An aspartate sits near the end of a helix in the DUF982 domain-containing protein from Mesorhizobium, flanked by a valine and a lysine. Around it, helices and loops present a mixture of charged and hydrophobic side chains to the binder, an antibody Fv. All structures and binding effects described here are computed estimates that await testing in the laboratory.

Target sequence: MNCDRDGSRHSSSERITPLRRCCLRSQGVAVMRDEQFDIPVTIESERIGRPLAVTRTVQAASLLVDKWPDEKRGPKYRAALKAMMDAMEQRRAVGSARRAFAAAAKEADVFVREGRH

Starting design: VH: DVQLQESGPSLVKPSQTLSLTCSVTGDSDSSPRWSWIRKFPGNRLEYMGYVSYSGSTLYNPSLKSRISITRDTSKNQYYLDLNSVTTEDTATYYCANRIGDYWGQGTLVTVSA VL: DIVLTQSPATLSVTPGNSVSLSCRASQSVSGLLHWYQQKSHESPRLLIKYVSIRESGIPSRFSGSGSGTDFTLSINSVETEDFGMYFCQQASQKLLTFGGGTKLEIK

Backbone model:
Amino acid sequence: MNCDRDGSRHSSSERITPLRRCCLRSQGVAVMRDEQFDIPVTIESERIGRPLAVTRTVQAASLLVDKWPDEKRGPKYRAALKAMMDAMEQRRAVGSARRAFAAAAKEADVFVREGRH
Amino acid sequence: DVQLQESGPSLVKPSQTLSLTCSVTGDSDSSPRWSWIRKFPGNRLEYMGYVSYSGSTLYNPSLKSRISITRDTSKNQYYLDLNSVTTEDTATYYCANRIGDYWGQGTLVTVSA
Amino acid sequence: DIVLTQSPATLSVTPGNSVSLSCRASQSVSGLLHWYQQKSHESPRLLIKYVSIRESGIPSRFSGSGSGTDFTLSINSVETEDFGMYFCQQASQKLLTFGGGTKLEIK
């Protein structure tokens, strides 16, 4: 059961060996990975005044856990945090987690856009 | 990068208030949550609480309202006040950001008559 | 409160050997589990965040794994600079809690 180094540290997309990724998940070992969003989610922080592009699952999770205002932590916030953890555990598609994060940003009234234009 | 430094007395008498300051430098991040953590003799860590950029606080219930964490944004300083100390409050006190990737060097505070 | 129980309390190892440190949570922490190292006379240093994501600058001999309530920090081929205290910490609740620590010492 050698899910061979799973070249995830480099050109991971060219080494698409789905069987090896499935093998890792079937072992019950949680392997949390930082995944890149298919498109960025841009939010605007009241403290910076500039838009911030959120492009990765760890970045999004860290914003939710540490930077999100307590008064803005509603149902979409809770769903987004769960979705980020699930995506990092490869239990959810990254695009689904990105959309959940965008919904949390809308709930918190900090959403600017998804994508570049 | 961010640097944190604790300052305050190293010796406090029982029943007095322990007051510590955390000075933060190099931080361009405008809205962190800043925490106080202490390490007792015997290596046990206790999360004491935090203050957020908006002034919101969270305190460990075990401190029974003896604790106050405040900030002065113009000085980029964060403060711990712990009232009515006993010898059981002897510990090394750290300030840190809430996610824990920046820690001060720690200051040992001994509570002794 | 989420209680984190670390074992063993002390682990003696000869440099070059590999070790595993255990952290068990009293309830699920939803992947919000971090590991810290603290050497003598130093502040804690974040090693691993979110169960298995290595912090920048941490050597690849450190790895984390686990799920639900059971978590492991592994150190492959322990080096002399690795001796010290190791703590797990949960962030799934607003009130953060730490494990009791494991002391890694030279055998």

Numbering runs sequentially along each chain. Binder residues are labelled heavy or light, and all others belong to the target. At the outset, the heavy chain faces Glu46, Arg47 and the stretch from Val65 to Arg73. The light chain covers Met32 and a helical surface that includes Val58, Ala61, Met85 and Met88.

## Step 1: light 52

With light Ser52Gln, the binder may well bind the target less avidly. The CDR-L2 serine lies against target Met32 and hydrogen bonds to its backbone, whereas the variant cannot be placed reliably. Glutamine is probably too long for this close approach, and serine stays.

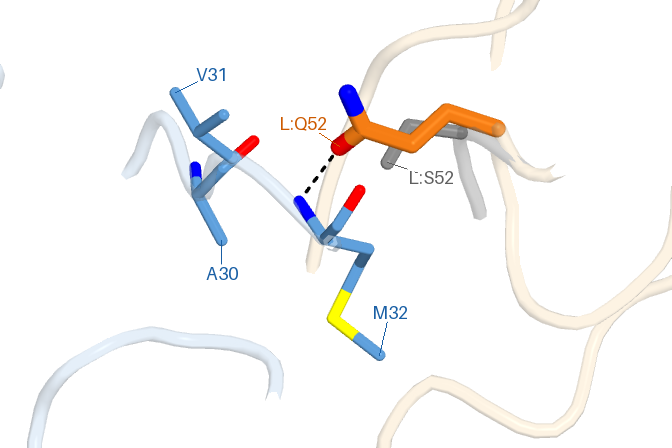
Light Ser52Gln near target Val31 and Met32, with the old side chain gray, the new one orange and target residues blue. In every panel, a dashed line is a polar contact in that particular model; only those that persist from model to model count as bonds in the text.

## Step 2: heavy 29 and 33

For heavy Asp29Glu with heavy Arg33Gly, the predicted result is that binding deteriorates. In CDR-H1, Asp29 forms a salt bridge with target Lys67, while Arg33 pairs with Asp70 and bonds to the backbone of Asp66 and Trp68. Glycine cannot replace those side-chain interactions, but the variant's pose is uncertain and either substitution could be responsible. Neither is kept.

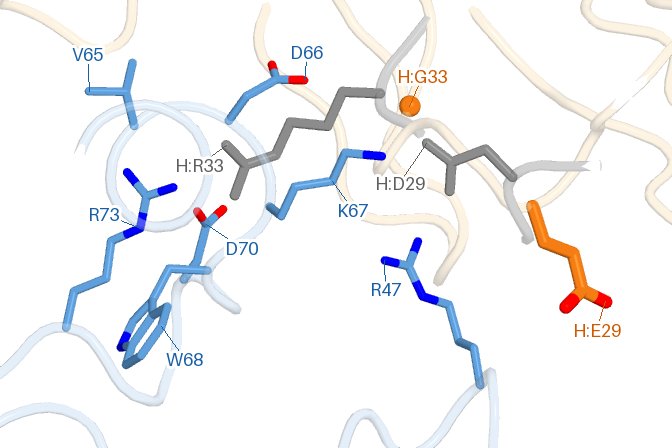
Heavy Asp29Glu and Arg33Gly, laid onto the earlier pose, near target Asp66, Lys67 and Asp70.

## Step 3: heavy 32 and light 30

The binder bearing heavy Pro32Tyr and light Ser30Ile is predicted to far outperform the best design so far. The proline only grazes target Arg47, whereas tyrosine rests against Lys67, whose long aliphatic stem suits an aromatic ring. Heavy Asn97 and Arg98 also gain hydrogen bonds to Asp66. Light 30 merely brushes Met85 before and after, so tyrosine is the likelier contributor, though it is not tested alone. Both are carried forward.

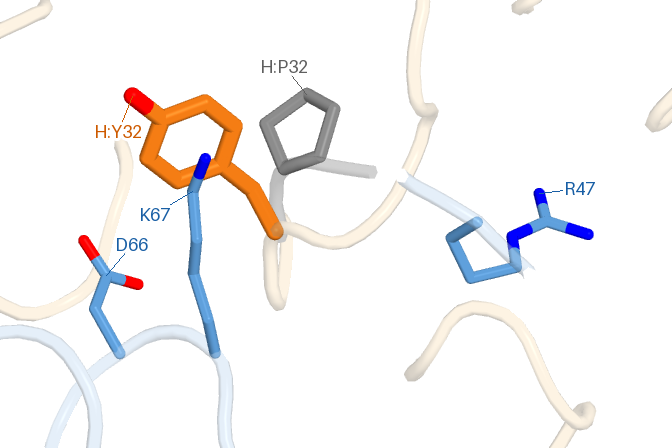
Heavy Pro32Tyr with target Arg47, Asp66 and Lys67.

## Step 4: light 30 and 53

Modeled together, light Ile30Leu and light Ile53Ser appear to impair binding severely. Ile53 in CDR-L2 covers target Met32, Arg33 and Val58, while Ile30 has little contact. No dependable pose emerges, but losing hydrophobic cover to a small polar serine is a plausible cause. Both isoleucines remain.

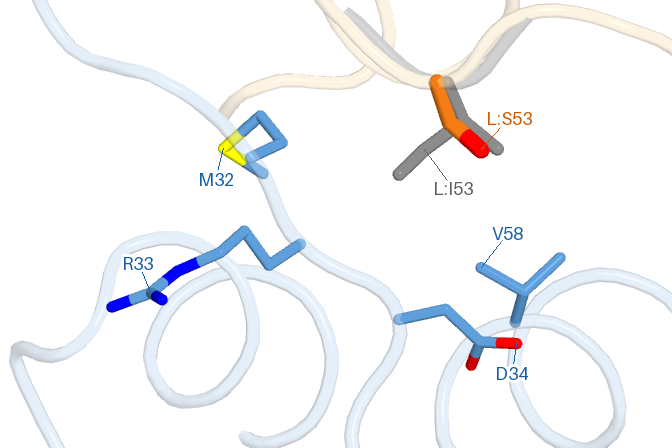
Light Ile53Ser, laid onto the earlier pose, near target Met32, Arg33 and Val58.

## Step 5: heavy 33, 58 and 99

Applied to this binder, heavy Arg33Met, Leu58Tyr and Ile99Leu are predicted to be beneficial. Methionine gives up the salt bridge to target Asp70, but lies against Asp66 and Arg73 and makes a backbone-to-backbone hydrogen bond with Asp66. It may also relieve repulsion between the old arginine and Arg73. Light Lys94 now pairs with Asp70, and heavy Ser54 and Ser56 bond to Glu71. Leu99 keeps contact with Asp66, and position 58 remains without steady contact. All three are adopted, their separate effects unknown.

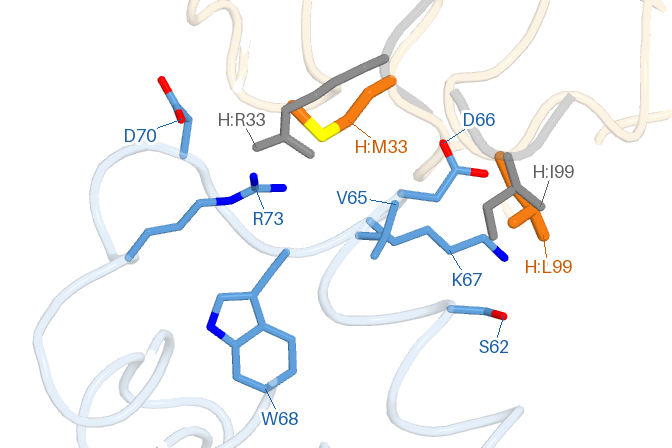
Heavy Arg33Met and Ile99Leu with target Asp66, Asp70 and Arg73.

## Step 6: light 91 and 92

Light Ala91Ser with light Ser92Leu likely gives better binding. Neither original CDR-L3 residue holds a steady contact. Afterwards, Ser91 just reaches target Val65 and light Ile30 settles against Lys82, changes too modest to explain the gain fully. Both are retained, and in later models Leu92 rests against Arg78.

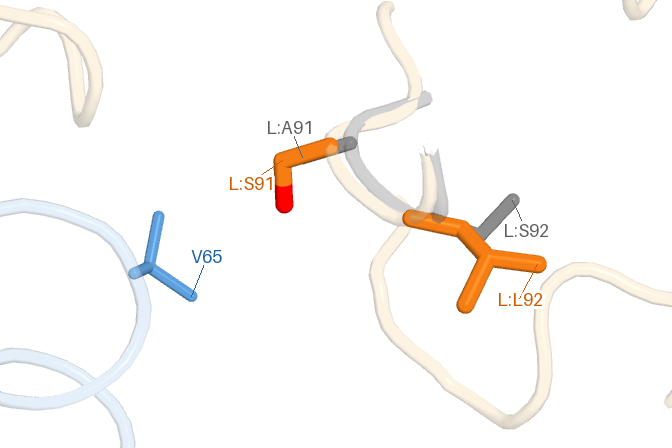
Light Ala91Ser and Ser92Leu with target Val65.

## Step 7: heavy 30 and 32

With heavy Ser30Thr and Tyr32Trp, the binder may well bind less tightly. Tryptophan meets target Asp66 and Lys67 just as tyrosine does, and position 30 trades a glancing contact with Arg47 for one with Lys67. Heavy Leu99 gains a backbone hydrogen bond to Asp66, but heavy Asn97 loses its packing there. The larger ring may disturb its neighbours, although the contacts are inconclusive. The pair is dropped.

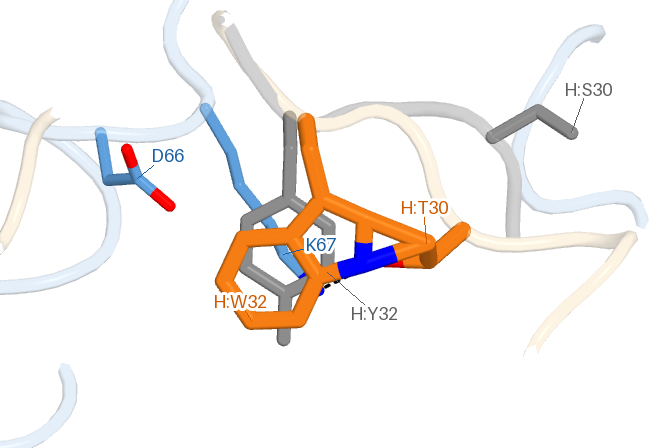
Heavy Ser30Thr and Tyr32Trp with target Asp66 and Lys67.

## Step 8: light 93

The computed result for light Gln93Glu is that binding improves. Glutamine has no steady partner, while glutamate lightly touches target Arg78. Attraction between opposite charges is a reasonable explanation, although no salt bridge appears. Elsewhere, heavy Ser31 bonds to Lys67, heavy Met33 and Ser52 meet Trp68 and Pro69 respectively, and heavy Tyr50 releases Asp70. The glutamate is kept.

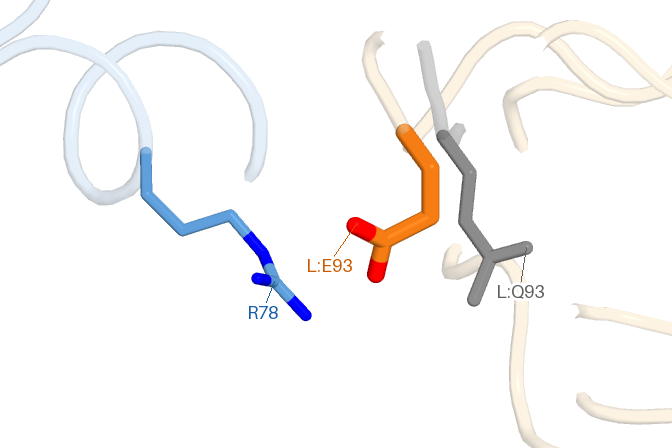
Light Gln93Glu with target Arg78.

## Step 9: heavy 99, light 52 and 92

The binder bearing heavy Leu99Glu, light Ser52Leu and light Leu92Lys is expected to fall far short of the best design so far. Its pose is unresolved, but each substitution has a possible cost. Glutamate brings negative charge toward target Asp66, lysine brings positive charge toward Arg78, and leucine may crowd Met32. None is carried forward.

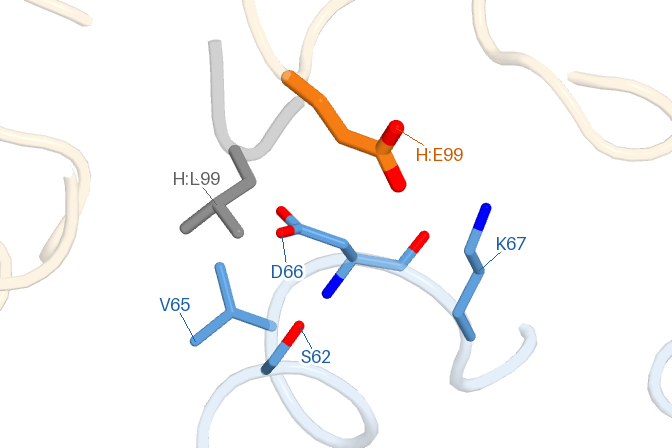
Heavy Leu99Glu with target Ser62, Val65 and Asp66.

## Step 10: heavy 28 and 101

In the model, heavy Ser28Ile and Asp101Ser appear to enhance binding. Position 28, previously without steady contact, makes a backbone hydrogen bond to target Arg47. Serine at 101 has no steady partner, but removes a negative charge near Asp66, which plausibly eases repulsion. Heavy Leu99 shifts its packing from Asp66 to Ser62 and Val65. Both substitutions enter the design.

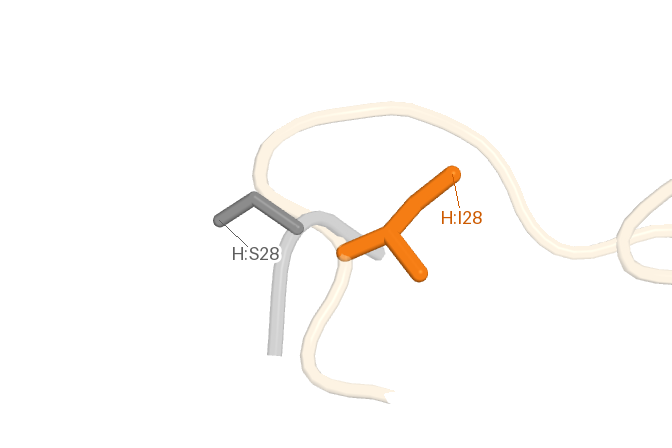
Heavy Ser28Ile, with no target residue close enough to be drawn.

## Step 11: heavy 31 and light 32

Heavy Ser31Trp together with light Leu32Ala is predicted to be strongly detrimental. Tryptophan leaves target Glu46 and extends across Ile43, Glu44 and Ser45, while heavy Tyr50 and Ser52 lose Pro69. Alanine abandons Leu81 and hardly reaches Met85, both covered by the leucine. Lost hydrophobic packing and a displaced heavy chain could each contribute, and the pair is discarded.

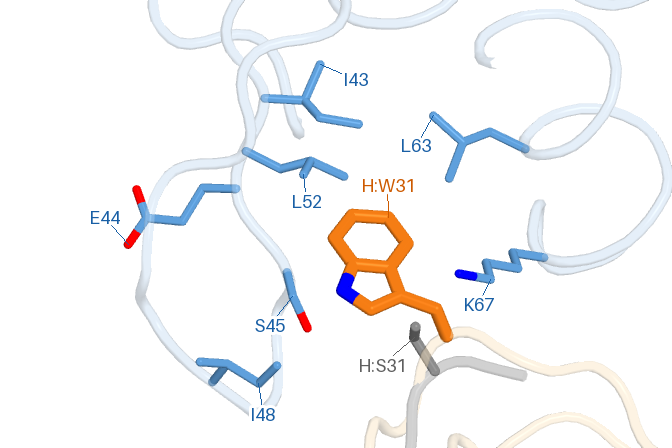
Heavy Ser31Trp with target Ile43, Glu44, Ser45 and Lys67.

## Step 12: light 50 and 91

Light Tyr50Met with light Ser91Ile likely gives worse binding. The tyrosine spans target Val58, Ala61, Met85 and Met88 and hydrogen bonds to Ser62. Methionine retains much of that packing but loses Val58 and the polar link. Since position 91 contacts Val65 either way, the missing ring and hydroxyl are the more probable cause. The design is unchanged.

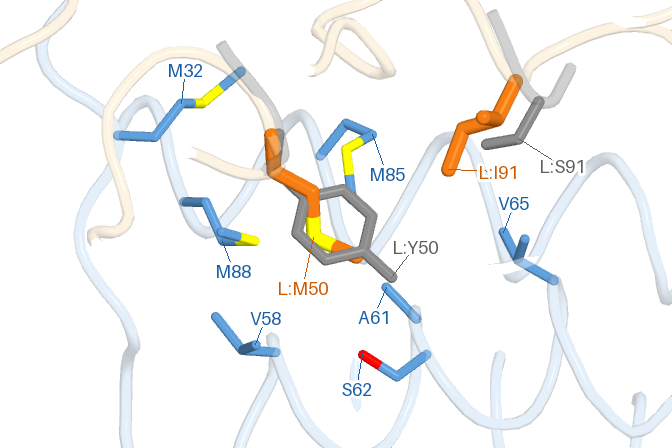
Light Tyr50Met and Ser91Ile with target Val58, Ser62, Val65 and Met85.

## Step 13: heavy 27 and 32

With heavy Asp27Asn and Tyr32Gln, the binder may well bind far less avidly. Asparagine lacks the charge for the salt bridge to target Arg47, and glutamine lacks the ring that lies over Asp66 and Lys67. Either loss could matter, and the variant has no trustworthy pose to distinguish them. Both are set aside.

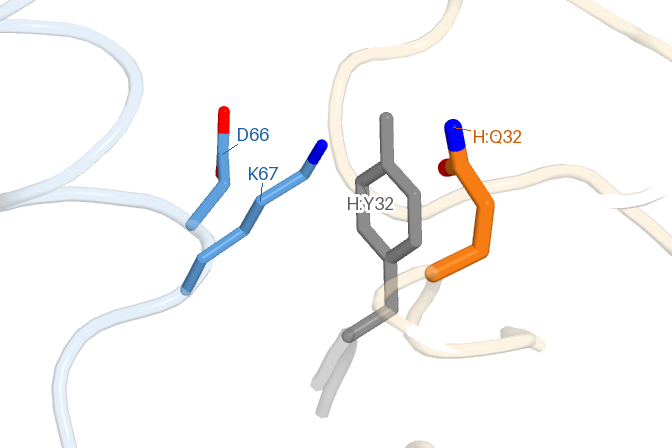
Heavy Tyr32Gln with target Asp66 and Lys67.

## Step 14: heavy 28

For heavy Ile28Leu, the prediction is that binding holds steady. The backbone hydrogen bond to target Arg47 disappears and leucine finds no lasting contact. That bond therefore seems dispensable, which indirectly points toward Asp101Ser as a contributor in step 10. Isoleucine stays.

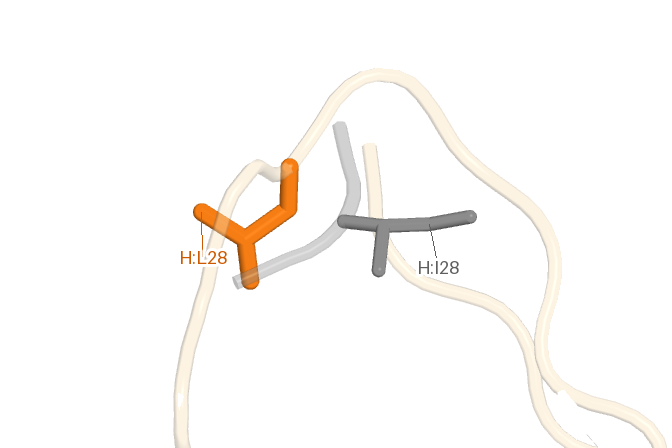
Heavy Ile28Leu, with no target residue near enough to show.

## Step 15: heavy 52 and 99

The binder bearing heavy Ser52Gly and Leu99Asp is predicted to perform far below the best design so far. Glycine loses target Pro69. Aspartate gives up Ser62 and Val65 and places its charge beside Asp66, from which heavy Tyr32 and Met33 lose interactions. Repulsion plausibly outweighs a new salt bridge between heavy Arg98 and Asp66. Neither substitution is kept.

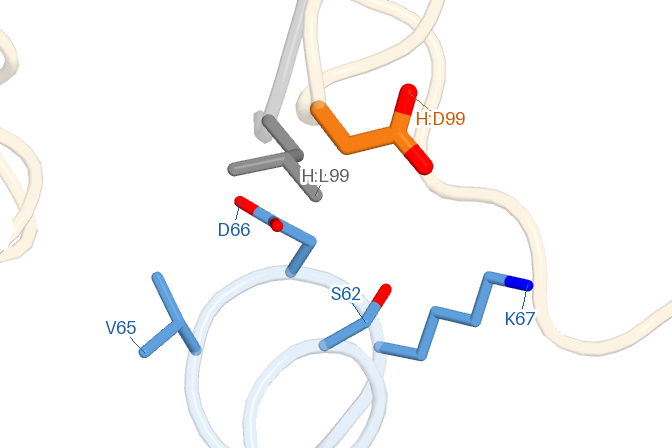
Heavy Leu99Asp with target Ser62, Val65 and Asp66.

## Step 16: heavy 28 and 31

When heavy Ile28Trp and Ser31Tyr are modeled, they appear to leave binding about the same. Tryptophan only skims target Arg47, without the backbone bond. Tyrosine keeps Glu46 and exchanges Lys67 for Arg47, which also gains a salt bridge from heavy Asp29. This edge evidently accommodates some bulk, so size at 31 alone may not explain step 11. The previous design stands.

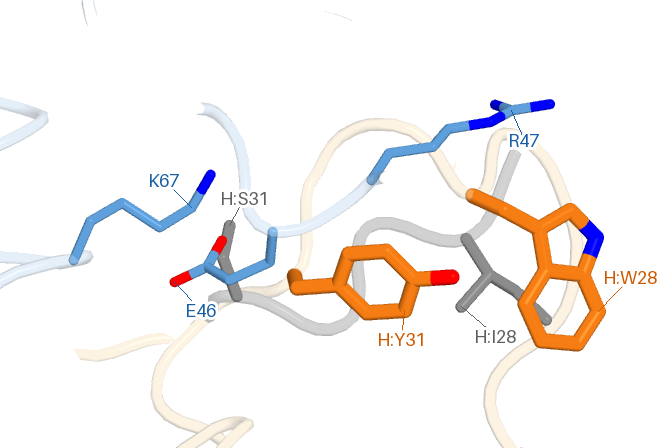
Heavy Ile28Trp and Ser31Tyr with target Glu46, Arg47 and Lys67.

## Step 17: heavy 32 and 99, light 31

Heavy Tyr32Gly, heavy Leu99Ile and light Gly31Asp are together predicted to be very harmful to binding. The variant cannot be positioned with confidence. Isoleucine at 99 was accommodated earlier, so suspicion falls on removing the ring from target Asp66 and Lys67, or on adding charge near Met32 and Met85. All three are rejected.

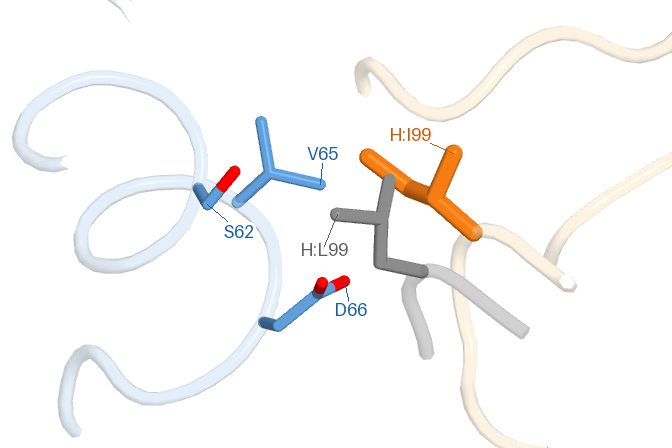
Heavy Leu99Ile with target Ser62, Val65 and Asp66.

## Step 18: heavy 32 and 52, light 52

Heavy Tyr32Ala, heavy Ser52Ala and light Ser52Pro likely give much worse binding. The tyrosine ring is lost again, the contact with target Pro69 may change, and proline could distort the loop that bonds to Met32. Without a reliable pose these remain conjectures, and none of the substitutions is adopted.

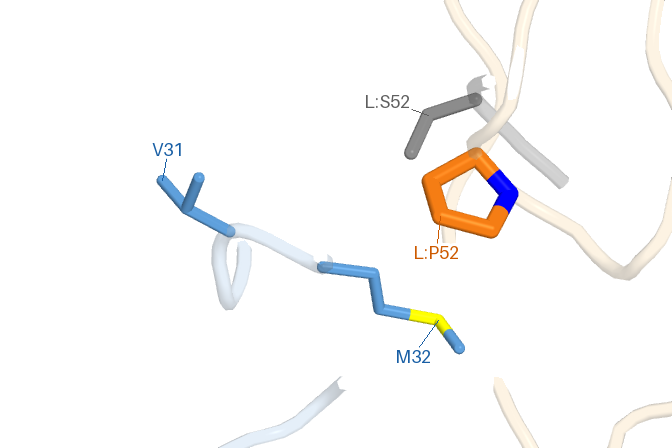
Light Ser52Pro with target Val31 and Met32.

## What the target wants

The best design overall is that of step 10, which has a confidently modeled interface and is predicted to bind far better than the start. It carries heavy Ser28Ile, Pro32Tyr, Arg33Met, Leu58Tyr, Ile99Leu and Asp101Ser, with light Ser30Ile, Ala91Ser, Ser92Leu and Gln93Glu.

Final design: VH: DVQLQESGPSLVKPSQTLSLTCSVTGDIDSSYMWSWIRKFPGNRLEYMGYVSYSGSTYYNPSLKSRISITRDTSKNQYYLDLNSVTTEDTATYYCANRLGSYWGQGTLVTVSA VL: DIVLTQSPATLSVTPGNSVSLSCRASQSVIGLLHWYQQKSHESPRLLIKYVSIRESGIPSRFSGSGSGTDFTLSINSVETEDFGMYFCQQSLEKLLTFGGGTKLEIK

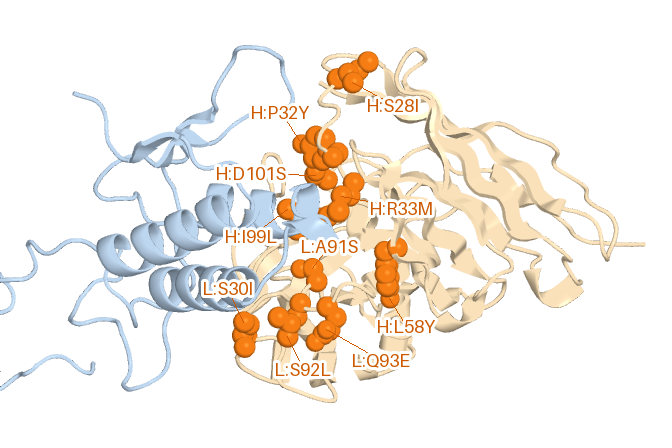
The final complex, with the target pale blue, the binder pale orange and side chains that differ from the start as orange spheres.

The predictions favor surrounding target Asp66 with hydrogen bonds and uncharged packing: tyrosine at heavy 32, methionine at heavy 33 and an aliphatic residue at heavy 99, supported by heavy Asn97 and Arg98. On the hydrophobic side, they favor light Tyr50, Leu32 and Ile53, with a small serine at light 52 to reach the Met32 backbone. Complementary charges suit the rim, where heavy Asp27 faces Arg47, heavy Asp29 faces Lys67, light Glu93 lies near Arg78 and light Lys94 pairs with Asp70. Heavy 28 appears permissive.

Only the preferences at light 52 and 93 rest on single substitutions, and the others are inferred from combinations. With that caution, the predictions argue against acidic residues at heavy 99 or 101, replacing heavy Tyr32, enlarging light Ser52, or trimming the light-chain side chains that cover the target's methionines.